# Fitting a nanobody to the surface of RsfS

A surface that mixes aromatic, aliphatic and charged side chains poses a double problem: a binder must cover the nonpolar groups while leaving the polar ones with partners or access to water. This site on the clostridial ribosomal silencing factor RsfS is such a surface, assembled from strand, helix and loop residues.

Target sequence: MESNQNLAEEIGRLIDSKKGDDIVILDLRGISSVADYFVIASGNSDRQVVAIADHVEDELAKHGIYSKYKDGMKTGRWVVIDYHDILVHIFHKEERDYYNLERLWNDAKKIVLTVDSKGSIHYN

Starting nanobody: QVQLVESGGGLVRTGGSLRLSCAASGSVSSDVLFKWYRQAPGLQREWIATILDSRHIGYASSVEGRFTGSRENEETVYLYLNNLEPEDTAVYYCEVVLLRAGRSYWGQGTQVTVSS

Predicted starting complex, target first:
Amino acid sequence: MESNQNLAEEIGRLIDSKKGDDIVILDLRGISSVADYFVIASGNSDRQVVAIADHVEDELAKHGIYSKYKDGMKTGRWVVIDYHDILVHIFHKEERDYYNLERLWNDAKKIVLTVDSKGSIHYN
Amino acid sequence: QVQLVESGGGLVRTGGSLRLSCAASGSVSSDVLFKWYRQAPGLQREWIATILDSRHIGYASSVEGRFTGSRENEETVYLYLNNLEPEDTAVYYCEVVLLRAGRSYWGQGTQVTVSS
């Protein structure tokens, strides 16, 4: 349980290191059967979205953590990386606004990732 | 790989009601959500509802209070259209959004016509 939250937060840090924007972690435990956590972020271009997704996957693989599935890389508009209990959603900004997943789960605890100069995550 | 079939449209008088259905073929799960849109002649497609489950349903302000969405099971959602007005005349479309795959599929649409 806490290790999944720690993994979701590490994914957030990896996204931030590639300049991903508006990084949000939704805690869905007890609210939805879809996953335990969503990690949601934006890229400013399709190329940046793809680069962020590759970075997350590459870095986690170095620590023996492998995704079950990844899709959306061809367009770079909405990439999903499936880490079983954690779904990573990396959107182009327009696609994020269109799907508006955060509104659907507005009853979920939201961890807005604000990384300080030392790389620490602050809960909101 | 996923096919959607909308049904339940038709001709109805002002003040009447209809139930639209959207059924997904192929094995879908709770990992999908459904969206309803409509498009009147000459207008842009308008989002009207998003349905995941009984606790997670959203509506556009233009239809809130008159339209009600529900999810019957993993493959089927309904949209109940009540107190219909001529301005509700449109083709109604269903979209299924695959949260684990980051893609979606659309149905063919079902016509709703509201006569005065």

All structures and binding effects were computed with a model rather than measured. Residues are numbered sequentially along each chain, not by an antibody convention.

In the starting complex, the binder's CDR3 lay against target V34, W78, Y99 and L101, with salt bridges to D71 and D82. CDR2 met target L104, W105 and D107, while binder K35, Y37 and E95 hydrogen-bonded to target Y98. Each variant was made from, and compared with, the best design so far, called the reference.

## CDR3 and CDR2 at the two tryptophans

Mutation of L to H at position 99 in CDR3 made predicted binding much weaker. The leucine had packed against target V34, W78 and L101, whereas the variant could not be placed with confidence. A polar imidazole was probably a poor match for these nonpolar neighbours.

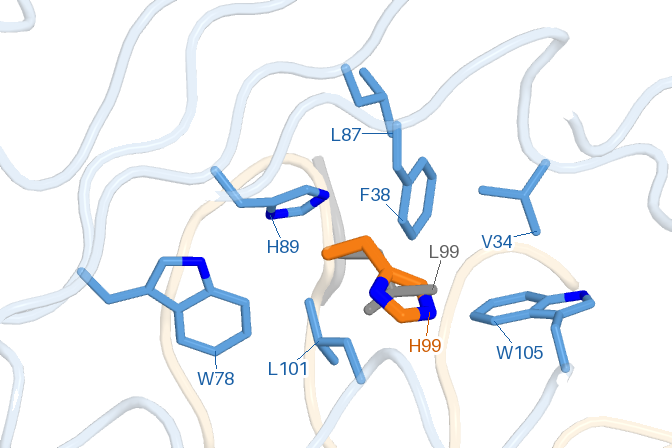
L to H at position 99, with the old side chain gray, the new one orange and target residues, including V34, W78 and L101, blue. These views use one predicted model apiece and draw its polar contacts as dashes; the description keeps to bonds found in a majority of the models.

A variant combining R to E at position 55, H to W at 56, V to N at 97 and S to V at 104 was far less likely to bind, by the model. No reliable pose emerged. Binder R55 and H56 had both bonded to target D107, and binder V97 had rested on target W78 and Y99. Charge repulsion and lost nonpolar packing were plausible but inseparable causes.

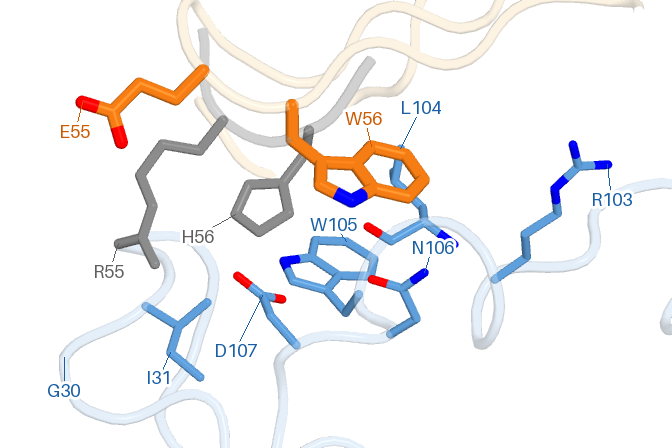
H to W at position 56 and R to E at 55 near target I31, W105 and D107, with the variant laid onto the earlier pose.

Predicted affinity fell with Y to F at position 59, L to F at 98 and L to M at 99. The methionine kept target V34 but exchanged W78 and L101 for F38 and W105. Binder F98 still only grazed target W78, and binder F59 made a backbone hydrogen bond to target R103. The altered packing at 99 may have been responsible.

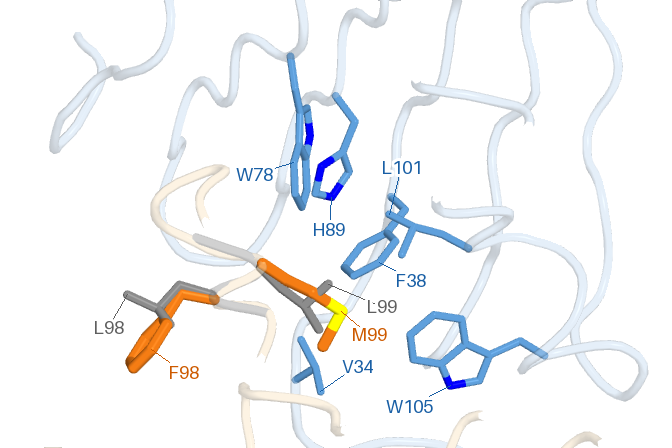
L to M at position 99 and L to F at 98, with target V34, F38, W78 and W105.

## The helical face around target Y98, Y99 and L104

With K to R at position 35 in CDR1, predicted binding was stronger, and this variant became the reference. Lysine had hydrogen-bonded to the backbone of target Y98. Arginine reached the backbones of both Y98 and Y99 and lay against Y99, which also gained a hydrogen bond from binder S104. The flat guanidinium group, with its several donors, apparently suited two adjacent carbonyls beside an aromatic ring.

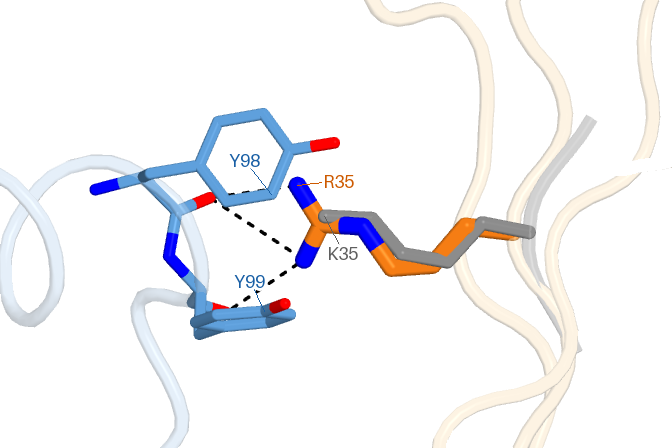
K to R at position 35 beside target Y98 and Y99.

Together, H to Q at position 56, G to N at 58, A to S at 101 and G to P at 102 greatly reduced predicted binding. The nanobody adopted a different pose, in which residue 56 lost target I31, L104, W105 and D107. Binder P102 met target Y99, while binder N58 and S101 made little or no contact. With the whole interface shifted, no single mutation could be blamed.

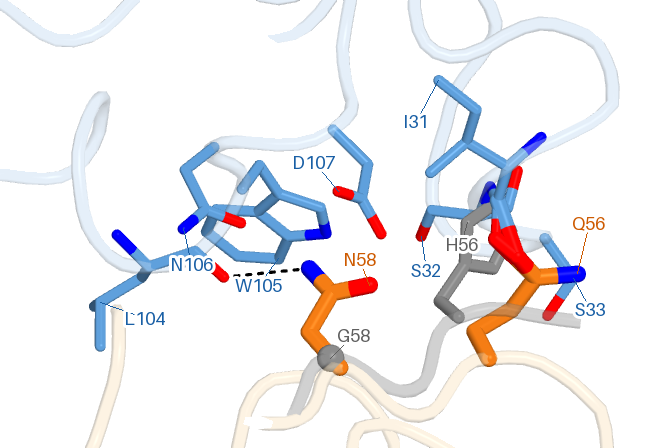
H to Q at position 56 and G to N at 58 near target L104, W105 and D107, with the old binder laid onto the new pose.

The variant with R to Y at position 35 underperformed badly in silico. Tyrosine preserved the packing and backbone bond at target Y99 but lost the bond to Y98. New contacts from binder L33 and E95 did not compensate, suggesting that a rigid phenol fitted here less well than arginine.

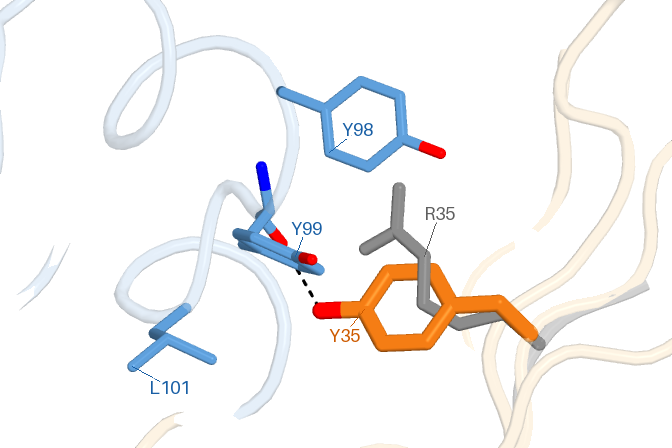
R to Y at position 35, with target Y98, Y99 and L101.

## The strand surface beneath CDR3

Predicted affinity fell steeply on mutation of R to S at position 100. Arginine had formed a salt bridge with target D82, hydrogen-bonded to the backbones of V34 and H84, and leaned on L87. Serine merely brushed the surface, presumably too short to reach those polar partners.

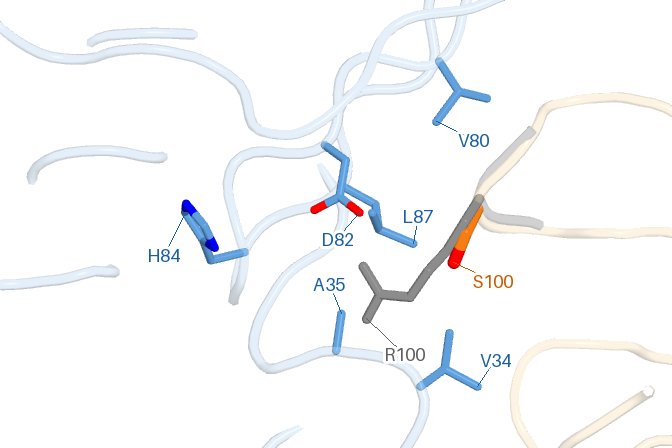
R to S at position 100, with target V34, D82, H84 and L87.

Changing G to L at position 102 left the nanobody much less likely to bind, by the model. Glycine had lightly touched target W78 and V80, and the leucine variant had no dependable pose. Its branched side chain may have crowded the strands or disturbed the CDR3 turn.

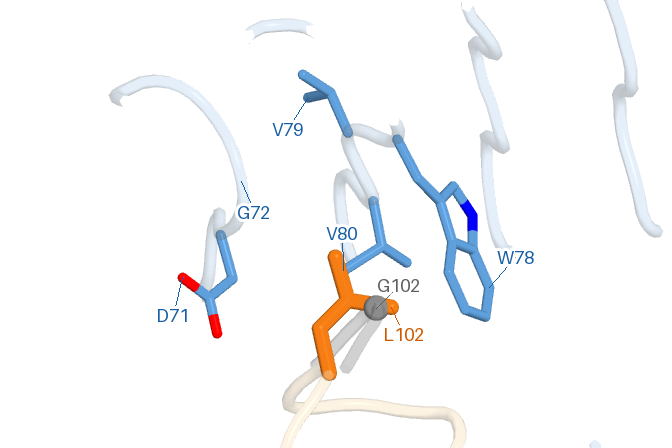
G to L at position 102, with target D71, W78 and V80.

Predicted binding was far weaker with D to S at position 31, T to S at 50, L to A at 52 and L to W at 99. Tryptophan reached widely, adding target F38, W78, H89 and W105. However, binder S50 nearly lost target L104, and binder S104 lost its bond to target Y99. Broader contact at one position did not ensure a better overall fit.

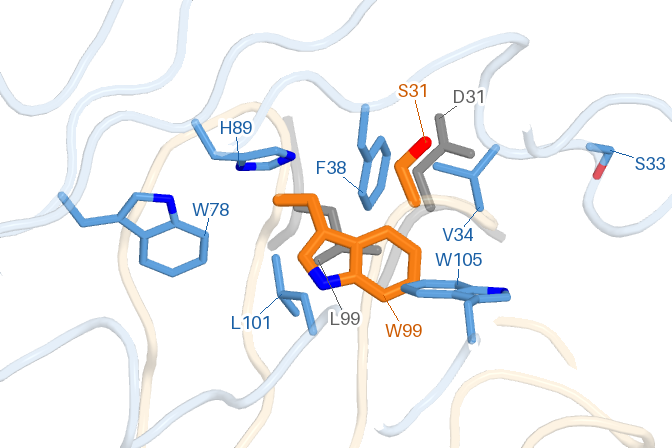
L to W at position 99 and D to S at 31, with target V34, F38, W78 and W105.

The combination of R to K at position 35, V to I at 97 and R to W at 103 sharply reduced predicted binding. Lysine retained both backbone bonds but no longer packed against target Y99, which also lost its bond from binder S104. Isoleucine kept valine's partners, while tryptophan gave up the salt bridge to target D71. Any of these losses could have mattered.

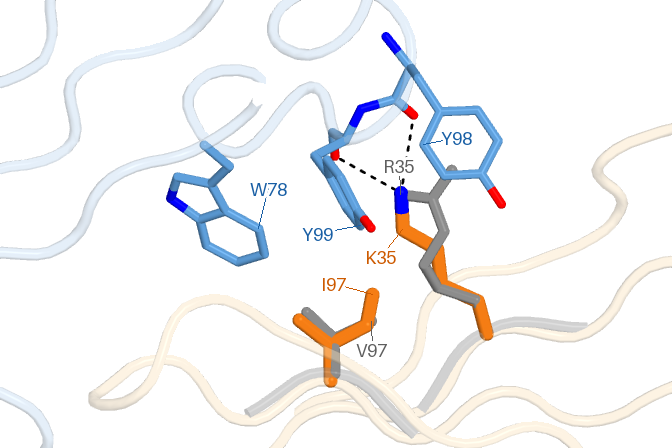
R to K at position 35 and V to I at 97, with target W78, Y98 and Y99.

Mutation of G to S at position 58, G to P at 102 and S to P at 104 raised predicted affinity, and all three were carried forward. Binder S58 packed against target R103, and binder P102 settled onto target W78 and V80. Binder P104 could not keep serine's hydrogen bond to target Y99, but binder E95 switched to that tyrosine from Y98. The prolines may have stiffened CDR3 in a useful shape, although their effect was not isolated.

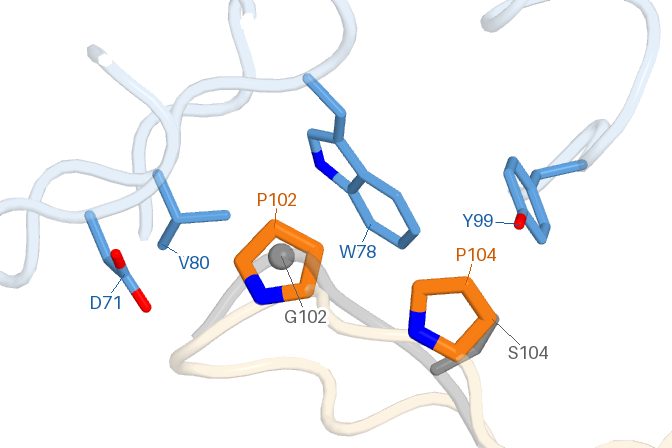
G to P at position 102 and S to P at 104, with target D71, W78, V80 and Y99.

## The target loops and neighbouring helix

Against this reference, D to N at position 31, H to F at 56 and Y to F at 59 gave much weaker predicted binding. Contacts at 31 and 59 were unchanged. Binder F56 added packing against target I31 and S32 but could not hydrogen-bond to D107, possibly leaving that carboxylate less well satisfied.

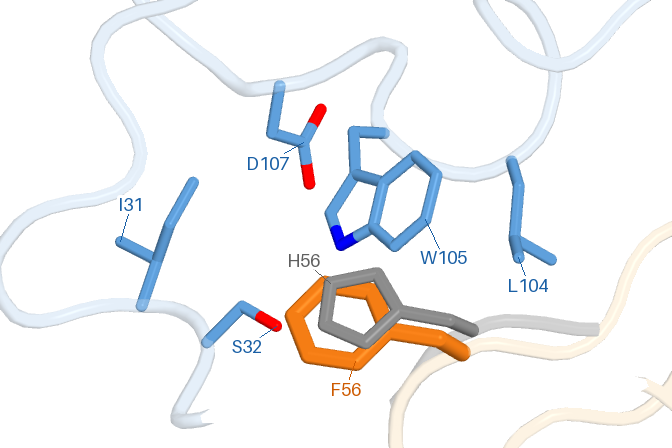
H to F at position 56, with target I31, S32, L104, W105 and D107.

A variant carrying R to H at position 35, T to Y at 50, S to M at 58 and E to M at 95 greatly underperformed in silico. Binder Y50 took over part of arginine's role at target Y98 and Y99, and binder M58 spanned target R103 and L104. Yet binder H35 and M95 largely disengaged, and Y37, W47 and Y59 lost contacts too, suggesting poorer seating along the helical face.

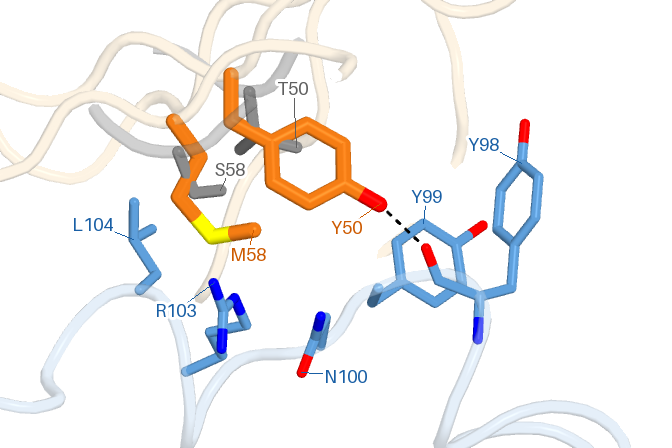
T to Y at position 50 and S to M at 58, with target Y98, Y99, R103 and L104.

Predicted binding was essentially unchanged by D to S at position 31, R to S at 35, L to V at 52 and R to Y at 100, so the reference stood. Binder S35 made no lasting contact. Binder Y100 lost the salt bridge but kept the bond to the target V34 backbone and lay against D82 and L87. Added packing by binder S31, L33 and V52 may have offset the losses.

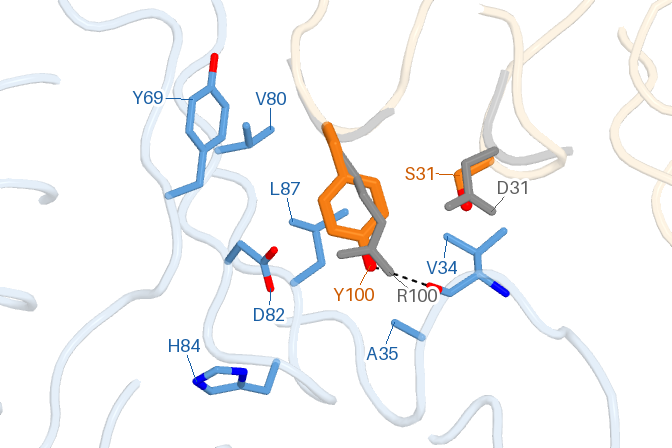
R to Y at position 100 and D to S at 31, with target V34, D82 and L87.

With R to K at position 35, L to T at 99 and P to T at 102, predicted affinity fell sharply. The model found no convincing pose. Binder L99 and P102 had both covered target W78, and two small polar threonines were probably poor substitutes, though the lysine may also have contributed.

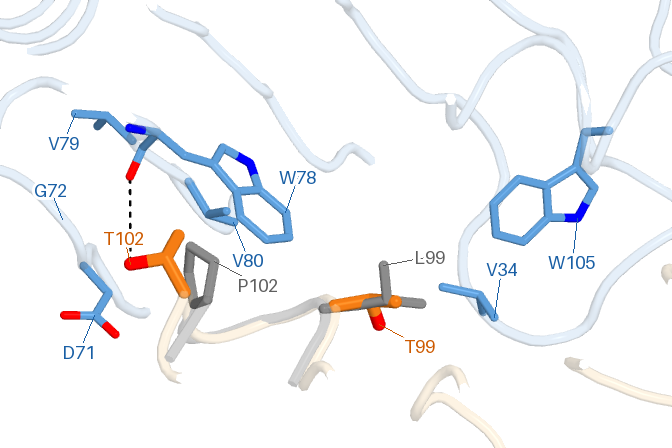
L to T at position 99 and P to T at 102, with target V34, W78 and V80.

## CDR2 and CDR1 along target residues 98 to 107

The variant with L to Y at position 52, H to Q at 56, I to Q at 57 and L to N at 98 outperformed the reference in silico and replaced it. Binder Y52 still met target W105, and binder Q56 preserved the contacts with target L104, W105 and D107. Residues 57 and 98 remained peripheral. Binder L33, S58 and E95 gained packing while L99 lost target V34, but the mutated residues' own contacts did not explain the improvement.

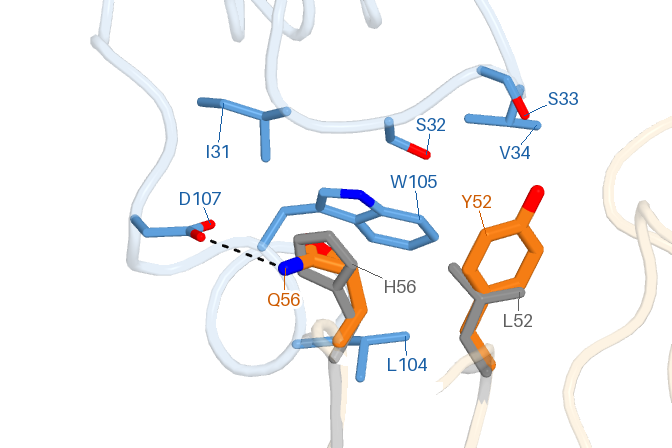
H to Q at position 56 and L to Y at 52, with target L104, W105 and D107.

Predicted binding was reduced by Y to E at position 52, R to Q at 55, S to E at 58 and Y to I at 59. Binder E52 hydrogen-bonded to target S32 and W105, and binder E58 formed a salt bridge with target R103. Residue 55, however, lost target G30, I31 and D107, and residue 59 lost its backbone bond. The new polar pairs apparently did not repay those losses.

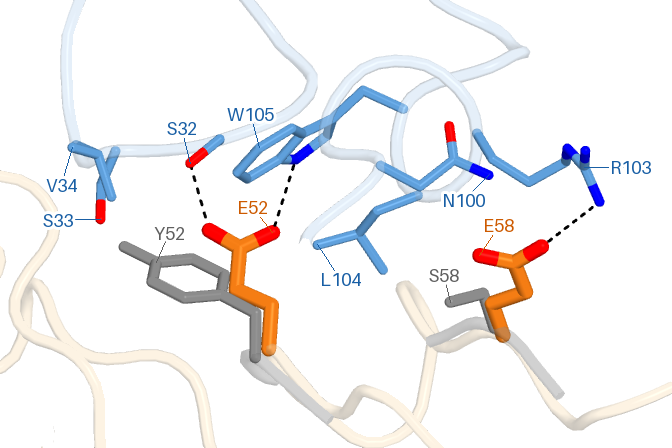
Y to E at position 52 and S to E at 58, with target S32, R103 and W105.

Mutation of R to N at position 35 weakened predicted binding. Asparagine only skimmed target Y99 and made neither backbone bond, probably for lack of reach. Binder Y59 also lost its backbone bond to target R103.

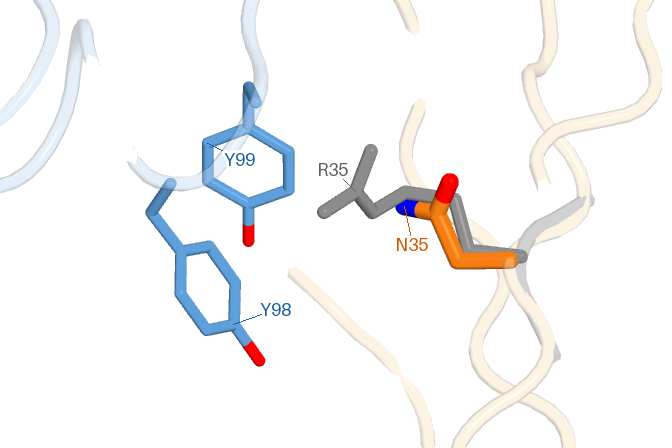
R to N at position 35 beside target Y98 and Y99.

## The assembled interface

The best design carried the new residues R35, Y52, Q56, Q57, S58, N98, P102 and P104. Its interface was confidently modelled, and its predicted binding was far stronger than that of the starting nanobody.

Final nanobody: QVQLVESGGGLVRTGGSLRLSCAASGSVSSDVLFRWYRQAPGLQREWIATIYDSRQQSYASSVEGRFTGSRENEETVYLYLNNLEPEDTAVYYCEVVNLRAPRPYWGQGTQVTVSS

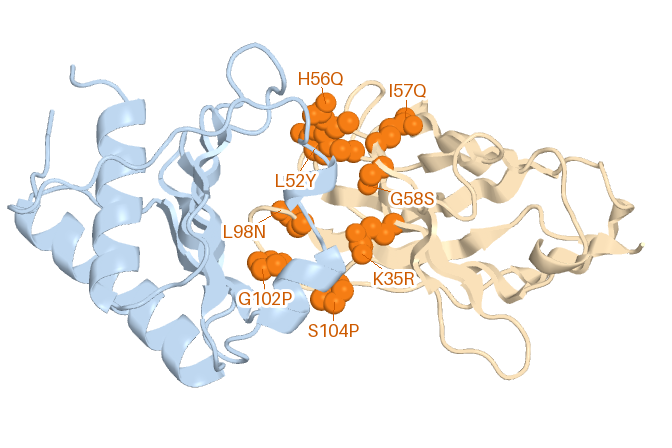
The whole final complex, with the target pale blue, the binder pale orange and side chains that differ from the start as orange spheres.

Over target W78, the predictions favored moderately sized nonpolar side chains: binder V97, L99 and P102. At binder position 35 they favored arginine, which bridged the backbones of target Y98 and Y99, with binder Y37 and E95 bonding alongside. Position 100 was best served by a side chain long enough to reach the target V34 backbone and D82. Neither arginine was indispensable, since S35 and Y100 were tolerated together in one combination.

In CDR2, the favored designs covered target L104 and W105 while offering D107 a positive charge from binder position 55 and a hydrogen bond from histidine or glutamine at 56. Single mutations argued against histidine at 99, serine at 100, leucine at 102, and tyrosine or asparagine at 35. Combined mutations suggested, less firmly, avoiding other replacements of binder L99, large hydrophobic rings at 56, and loss of the salt bridges to target D71 and D107.